# Reading a nanobody interface on an AIG1-type G domain

The binder covers a surface of loops and short helical stretches on an AIG1-type G domain-containing protein from Percomorphaceae. This patch mixes exposed backbone, hydrophobic side chains and charges of both signs.

Target: TVKISVVTSGQTFGAHDELLNQLGRKLELLQTDRDRSSVTMLFCPITSRVGSDVEAAMSNLSGTGDQNVILVLMHHTRDPSYSTAGTDWADVYPNVISSVHVLFHESVPGLLTCSQNNMAVDQMLRKL

Starting nanobody: QVQLQESGGGLVQAGGSLRLSCAASGYTSSIYLTGWYRQAPGKEREFVAAILDDGGTFYADSVKGRFTISRDNAKNTVYLQMNSLKPEDTAVYYCAADSEEYGGYRYWGQGTQVTVSS

Predicted structure:
């Protein structure tokens, strides 16, 4: 059983719930408040600039600075081959243990079906 | 497109100082983060320091207090001032610039050798 807290920094149209469901098929996840969790999952939809959106999301994650964070950058696109190469935010923020990228779109229930989303799930499972 | 050119590497005795430069050209207005990474022989590339476009700075624990990252916006150049150098700082140092292109894109320089002798 892995105790997690869930924070979203913007509108995900249910995509973050689908991601949690996919993780829950492989792990027993227990959503708790941050004080009782070992990991905070921060879902950050990218609506403007990647750097600004991440900085805002991390700034609004106030409270205990020691909490381990999995940062999930959510890119609003229909293109399953959309490039997400860039900053590894675990290098930049000491409390970020993993940063992963997923693709979603408000017109597609849940997440896009693509290899990048499958790899993101595997990456998160290795850290949980 | 962004091009990065590192300079300032070399041989220095332990306890000495070097200043690395990373000059950026091309579509530099899209860059939101510039950083330094290093790779010693037989080891994985590791994070050293980074600076955001708003001036925020980040450092690996192994270099805090010894290294300082800074930027000269007029020259599109990021600097890494390395003081109190140790033999374990010996590595190829790479500049990386992260741009807003797509969902994020990282450009790499070619690297500059830093060798610290005891």
């Amino acid at each position: 059983t892995v105790k997690i807290s869930v924070v979203t920094s913007g509108q995900t149209f249910g995509a973050h719930d689908e991601l949690l469901n996919q993780l829950g098929r492989k792990l027993e996840l227990l959503q708790t408040d941050r004080d009782r969790s070992s990991v905070t999952m921060l879902f950050c939809p990218i609506t403007s600039r990647v750097g600004s959106d991440v900085e805002a999301a991390m700034s609004n994650l106030s409270g205990t600075g020691d909490q381990n964070v999995i940062l999930v950058l959510m890119h609003h696109t229909r293109d399953p081959s959309y490039s997400t190469a860039g900053t590894d935010w675990a290098d930049v923020y000491p409390n970020v243990i993993s940063s992963v990228h997923v693709l979603f779109h408000e017109s597609v229930p849940g997440l896009l079906t693509c290899s990048q989303n499958n790899m993101a799930v595997d990456q998160m499972l290795r850290k949980l | 497109q962004v091009q990065l050119q590192e300079s300032g590497g070399g041989l220095v005795q332990a306890g000495g100082s070097l200043r690395l430069s990373c000059a950026a050209s091309g579509y530099t207005s899209s860059i939101y983060l510039t950083g330094w990474y290093r790779q010693a022989p037989g080891k994985e590339r590791e994070f050293v320091a980074a600076i955001l476009d708003d001036g925020g700075t980040f450092y690996a624990d192994s270099v805090k207090g010894r290294f300082t990252i800074s930027r000269d916006n007029a020259k599109n150049t990021v600097y890494l001032q390395m003081n109190s150098l140790k033999p374990e700082d010996t590595a190829v140092y790479y500049c990386a610039a992260d741009s807003e292109e797509y969902g994020g894109y990282r450009y790499w320089g070619q690297g500059t050798q830093v060798t610290v002798s005891s």

All structures and effects here come from computation, not experiment. Numbering is sequential along each chain, rather than by an antibody scheme. Each mutant is compared with the template, the best design so far, and replacements always refer to the binder.

## 1. L52Y and F58K

Problem: Suppose L52Y and F58K enter CDR2. What happens to binding?

Solution: It probably weakens greatly, and no reliable pose emerges. In the template, Leu52 grazes target Glu55, while Phe58 rests on target Val92 and Tyr93. Neither replacement can be blamed separately.

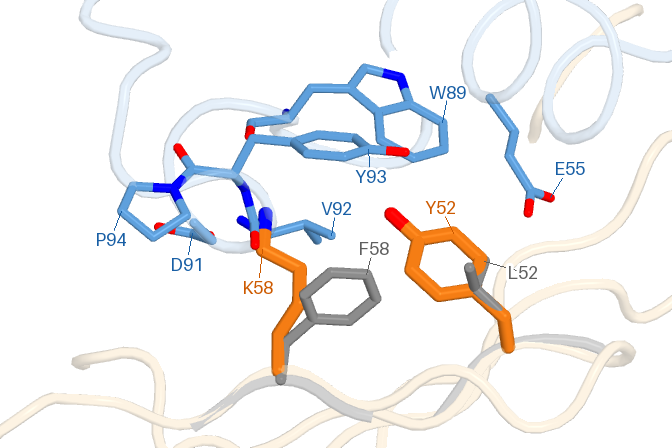
L52Y and F58K overlaid on the template's pose near target Glu55, Val92 and Tyr93, with old side chains gray, new ones orange and target residues blue. Each close-up shows one of several predicted models, with close polar atoms joined by dashes; some don't hold up in repeat predictions, and the text doesn't count them.

## 2. D98A and G103R

Problem: If we make D98A and G103R in CDR3, do we lose affinity?

Solution: Yes, predicted affinity falls sharply, leaving the pose uncertain. Alanine cannot supply Asp98's hydrogen bond to target Thr87. Arginine may also crowd the spot where Gly103's backbone bonds to target Tyr82 and Ser83.

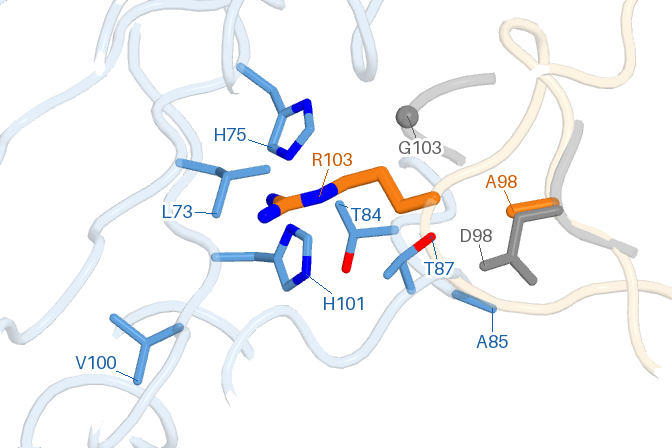
D98A and G103R overlaid near target Thr84, Ala85 and Thr87.

## 3. L33Q and L52F

Problem: Do L33Q in CDR1 and L52F undermine what the template does well?

Solution: Yes, severely, in the prediction, which finds no convincing pose. Glutamine puts a polar group where Leu33 meets target Thr87, and phenylalanine adds bulk near target Glu55. Either could be responsible.

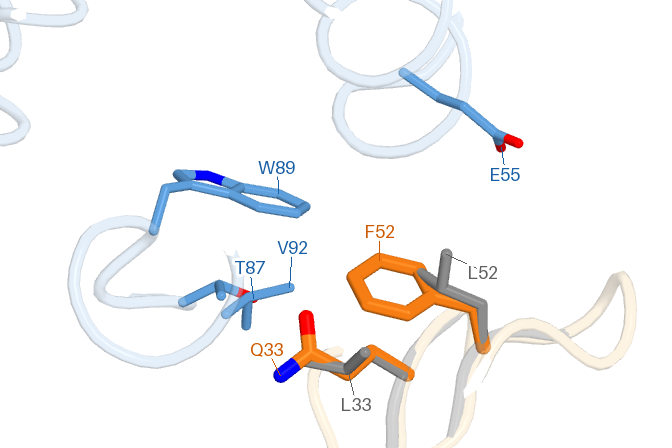
L33Q and L52F overlaid near target Glu55, Thr87 and Trp89.

## 4. F58N and D98Q

Problem: What is the effect of F58N and D98Q on binding?

Solution: Negative, and strongly so in the model, with no dependable pose. Asparagine offers target Val92 and Tyr93 less surface than Phe58 does. Glutamine may be too long to reproduce Asp98's bond to target Thr87.

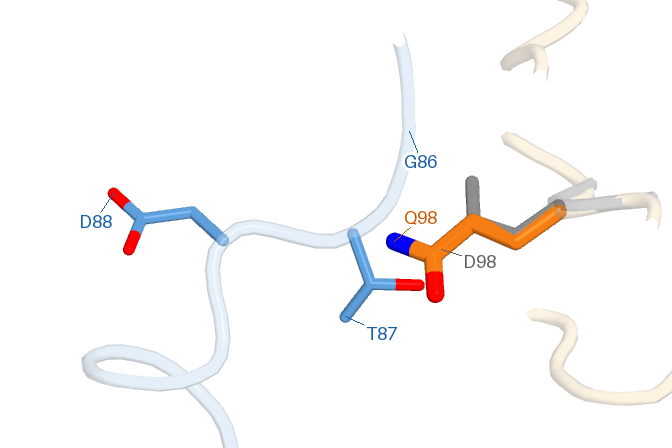
D98Q overlaid near target Gly86 and Thr87.

## 5. F58K, G104T and Y105S

Problem: Is binding preserved, improved or reduced following F58K, G104T and Y105S?

Solution: Greatly improved, by prediction, so this mutant becomes the template. Lys58 keeps Phe58's packing on target Val92 and Tyr93 and adds a salt bridge to target Glu55.

In CDR3, Gly104 bonds only to target Ala85. Thr104 pairs its backbone with target Ser83 and Ala85, while its hydroxyl reaches the target backbone from Ser83 to Ala85. Ser105 gives up Tyr105's backbone bond to target Ala85. The new network plausibly anchors the loop, though the three replacements share the credit.

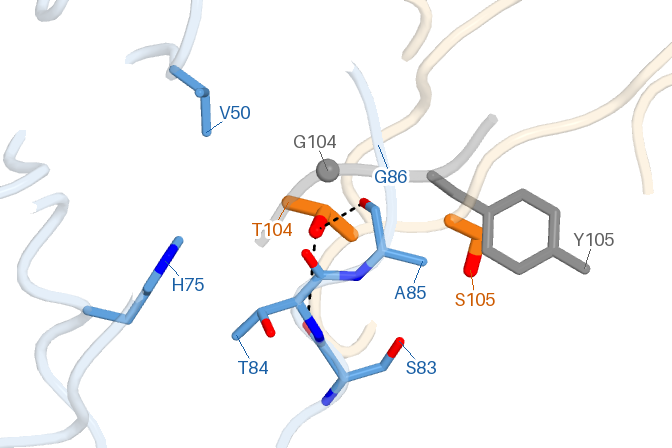
G104T and Y105S beside target Ser83, Thr84 and Ala85.

## 6. L52W, T104P and R106G

Problem: Where does a mutant with L52W, T104P and R106G land relative to the template?

Solution: Far below it in predicted binding, without a settled pose. Proline lacks both the hydroxyl and the backbone NH of Thr104. Glycine removes Arg106's side chain from target Gly86 and Thr87, and tryptophan may crowd target Gly51, which Leu52 touches.

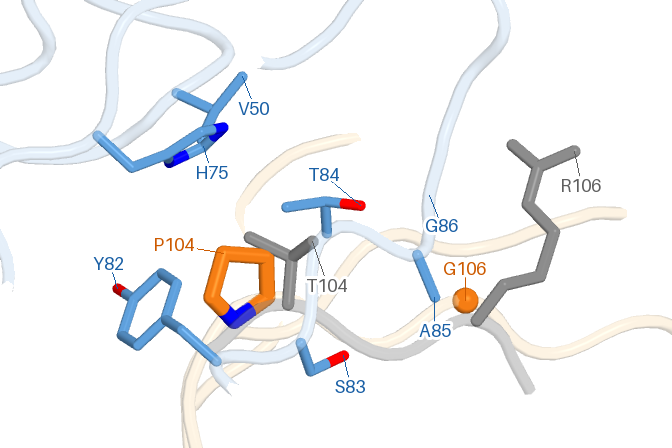
T104P and R106G beside target Ser83, Ala85 and Gly86.

## 7. S29I and R106M

Problem: Suppose we introduce S29I and R106M. What happens to binding?

Solution: It likely weakens a great deal, and the pose becomes unreliable. Ser29, in CDR1, only brushes target Arg49. Methionine's inability to replace Arg106's hydrogen bond to target Thr87 is one possible cause.

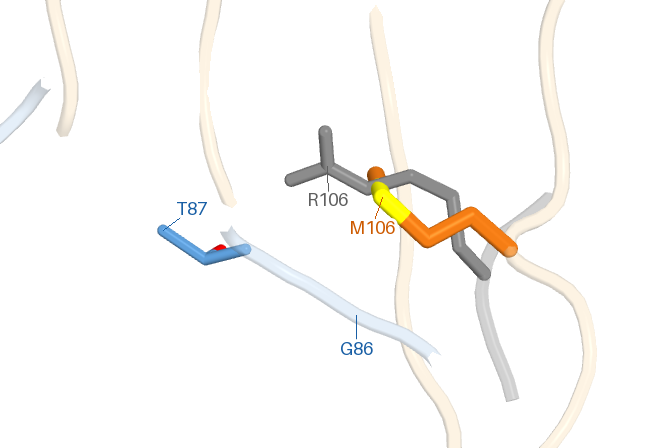
R106M overlaid near target Gly86 and Thr87.

## 8. L52D and T104G

Problem: If we make L52D and T104G, do we lose affinity?

Solution: Yes, a large loss is expected, and no trustworthy pose appears. Aspartate replaces Leu52's hydrophobic contact on target Gly51 with a negative charge near target Glu55. Glycine removes Thr104's hydroxyl.

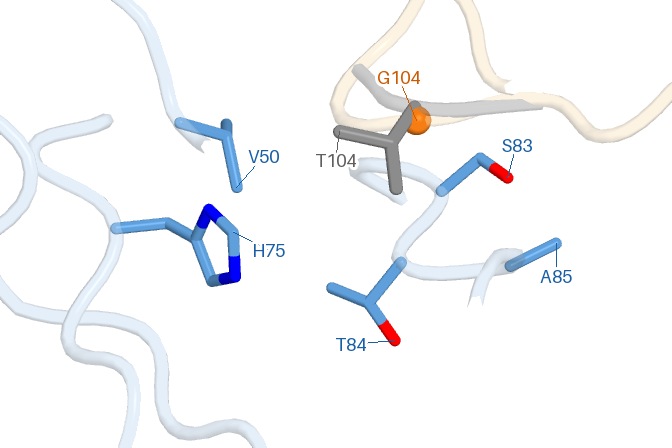
T104G overlaid near target Ser83, Thr84 and Ala85.

## 9. I31D and L52H

Problem: Do I31D and L52H undermine the template's binding?

Solution: Yes, heavily, according to the model, which cannot place the binder reliably. Ile31, in CDR1, bonds to target Arg49 through its backbone, which aspartate retains. Histidine is more polar than Leu52 against target Gly51, but the contacts offer no clear explanation.

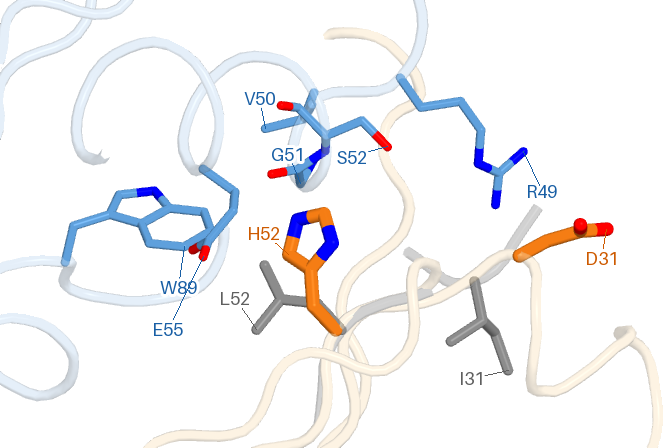
I31D and L52H overlaid near target Arg49, Gly51 and Glu55.

## 10. K58F, E100F and T104G

Problem: How do K58F, E100F and T104G affect binding?

Solution: Negatively, by a wide predicted margin, with the pose in doubt. The two reversions remove Lys58's charge near target Glu55 and Thr104's hydroxyl. Phenylalanine also brings a bulky ring where CDR3's Glu100 meets target Val50.

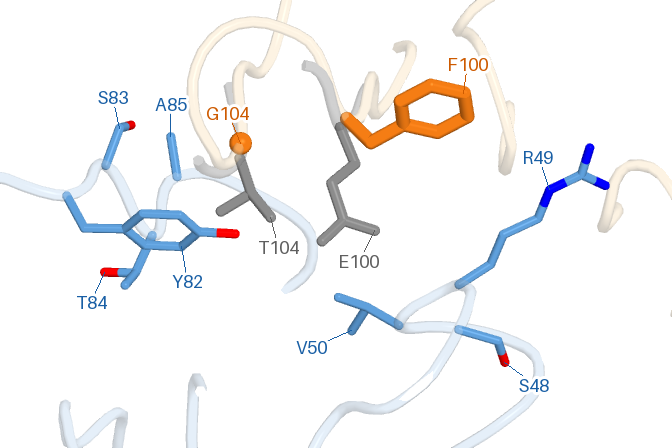
E100F and T104G beside target Arg49, Val50 and Ser83.

## 11. Y32L and G103N

Problem: Is binding preserved, improved or reduced after Y32L and G103N?

Solution: Much reduced, the model suggests, and no credible pose remains. Leucine removes the CDR1 ring lying against target Val50 and Trp89. Gly103 only skims target Tyr82 and Ser83, but its flexibility may help shape CDR3.

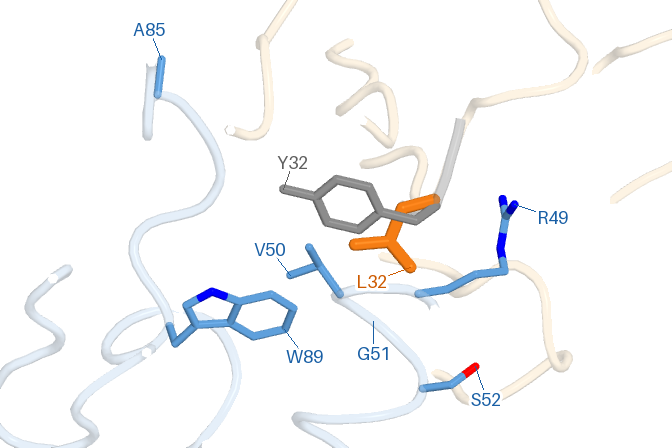
Y32L overlaid near target Val50, Gly51 and Trp89.

## 12. D53Q and D54S

Problem: Where does the CDR2 mutant with D53Q and D54S land relative to the template?

Solution: Above it in predicted binding, so it becomes the template. Asp54 sits near the like-charged target Glu55, whereas Ser54 hydrogen-bonds to it. That may outweigh the losses: Gln53 gives up Asp53's salt bridge to target Arg49 and its bond to target Ser52, and Lys58 loses its salt bridge.

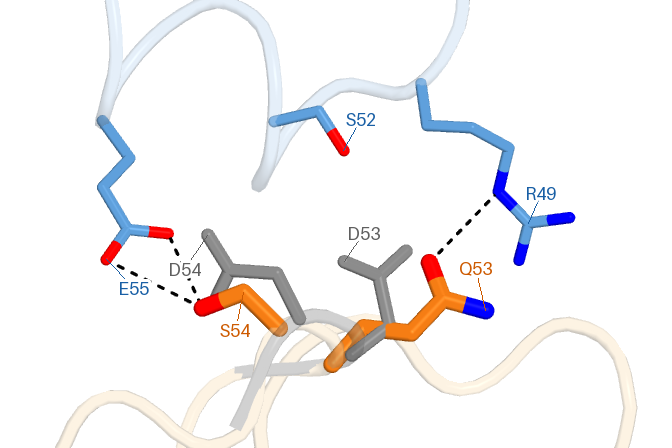
D53Q and D54S beside target Arg49, Ser52 and Glu55.

## 13. L33R, G103S and R106F

Problem: Suppose L33R, G103S and R106F are introduced. How does binding respond?

Solution: It probably drops steeply, with no secure pose. Arginine puts a charge where Leu33 lies on target Trp89. Serine may stiffen CDR3, and phenylalanine replaces Arg106's flexible chain over target Gly86. Their shares cannot be separated.

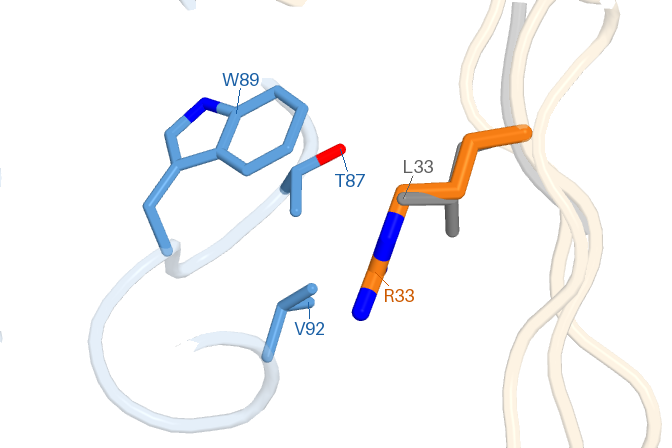
L33R overlaid near target Thr87, Trp89 and Val92.

## 14. L33I and L52Y

Problem: If we make L33I and L52Y, do we lose affinity?

Solution: No, we gain predicted affinity, and this mutant becomes the template. Ile33 keeps Leu33's contact with target Trp89. Tyr52 retains Leu52's packing on target Glu55 and Trp89, reaches target Gly51 and hydrogen-bonds to target Tyr93.

A ring tipped with a hydroxyl seems to suit this partly polar site. Yet L52Y also appears in the first mutant, which fares poorly, so its value probably depends on the surrounding residues.

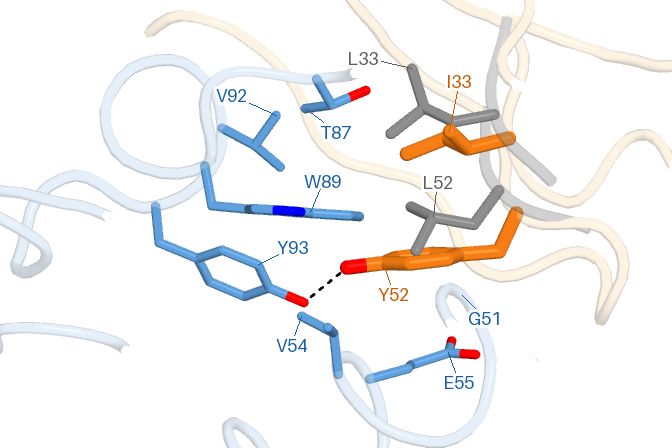
L33I and L52Y beside target Glu55, Trp89 and Tyr93.

## 15. S54R and T104V

Problem: Do S54R and T104V undermine what the template does well?

Solution: Yes, predicted binding is far weaker. Arg54 loses Ser54's bond to target Glu55 and merely grazes target Ser52. Val104 keeps the backbone pairing but loses threonine's side-chain bonds to the target backbone. Gln53 also loses a hydrogen bond that it now makes to target Arg49 in the template.

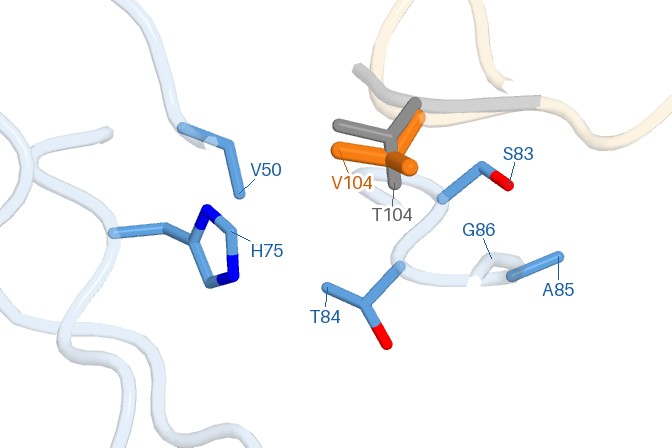
T104V beside target Ser83, Thr84 and Ala85.

## 16. Y32W and T104V

Problem: What is the effect of Y32W and T104V on binding?

Solution: Negative, and the predicted loss is large. Trp32 extends Tyr32's packing on target Val50 and Gly51 to target Arg49 and Trp89, but the bonds from Thr104's hydroxyl and Gln53 vanish again. Two poor mutants sharing valine suggest that the hydroxyl matters, although neither isolates it.

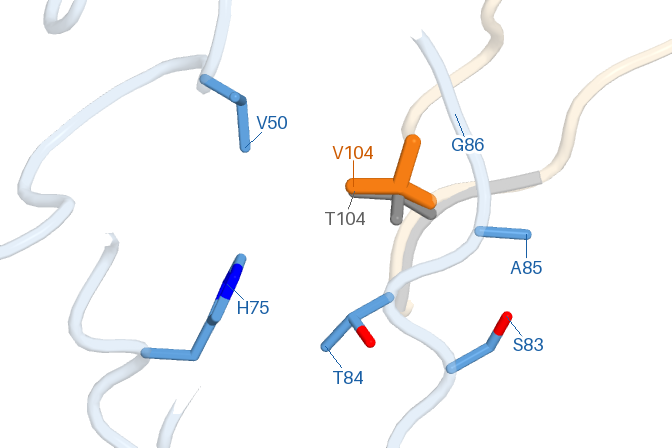
T104V beside target Val50, Ser83 and Ala85.

## What this target wants

The best design is mutant 14, carrying L33I, L52Y, D53Q, D54S, F58K, G104T and Y105S. It has a confidently modelled interface and is predicted to bind far better than the start.

Final sequence: QVQLQESGGGLVQAGGSLRLSCAASGYTSSIYITGWYRQAPGKEREFVAAIYQSGGTKYADSVKGRFTISRDNAKNTVYLQMNSLKPEDTAVYYCAADSEEYGTSRYWGQGTQVTVSS

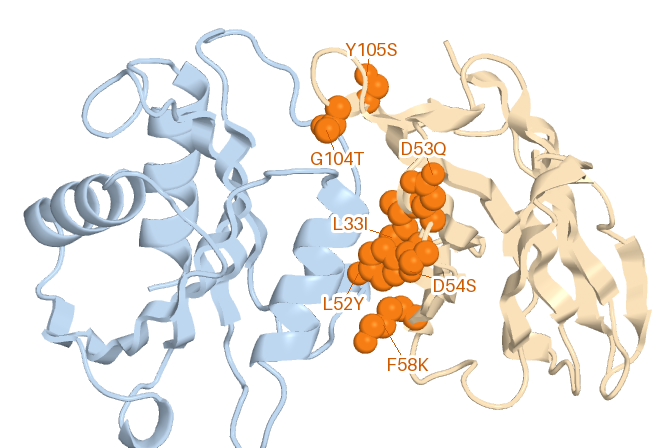
The final complex, with the target pale blue, the binder pale orange and side chains that differ from the start as orange spheres.

The predictions favor a CDR3 that satisfies the target's exposed loop, with Thr104 bonding along Ser83 to Ala85, Asp98 and Arg106 holding Thr87, and Glu100 reaching the backbone of Val50.

They also favor hydrophobic cover: binder Tyr32 on target Val50 and Gly51, Ile33 and Tyr52 on target Trp89, and framework Phe47 and the long chain of Lys58 on target Val92. Neutral polar groups suit the charged edge, with Gln53 facing target Arg49 and Ser54 facing target Glu55.

With the caution that every mutant combines replacements, the predictions argue against removing the hydroxyl at binder position 104, replacing Asp98, Gly103 or Arg106, making position 33 polar, or placing acidic side chains beside target Glu55.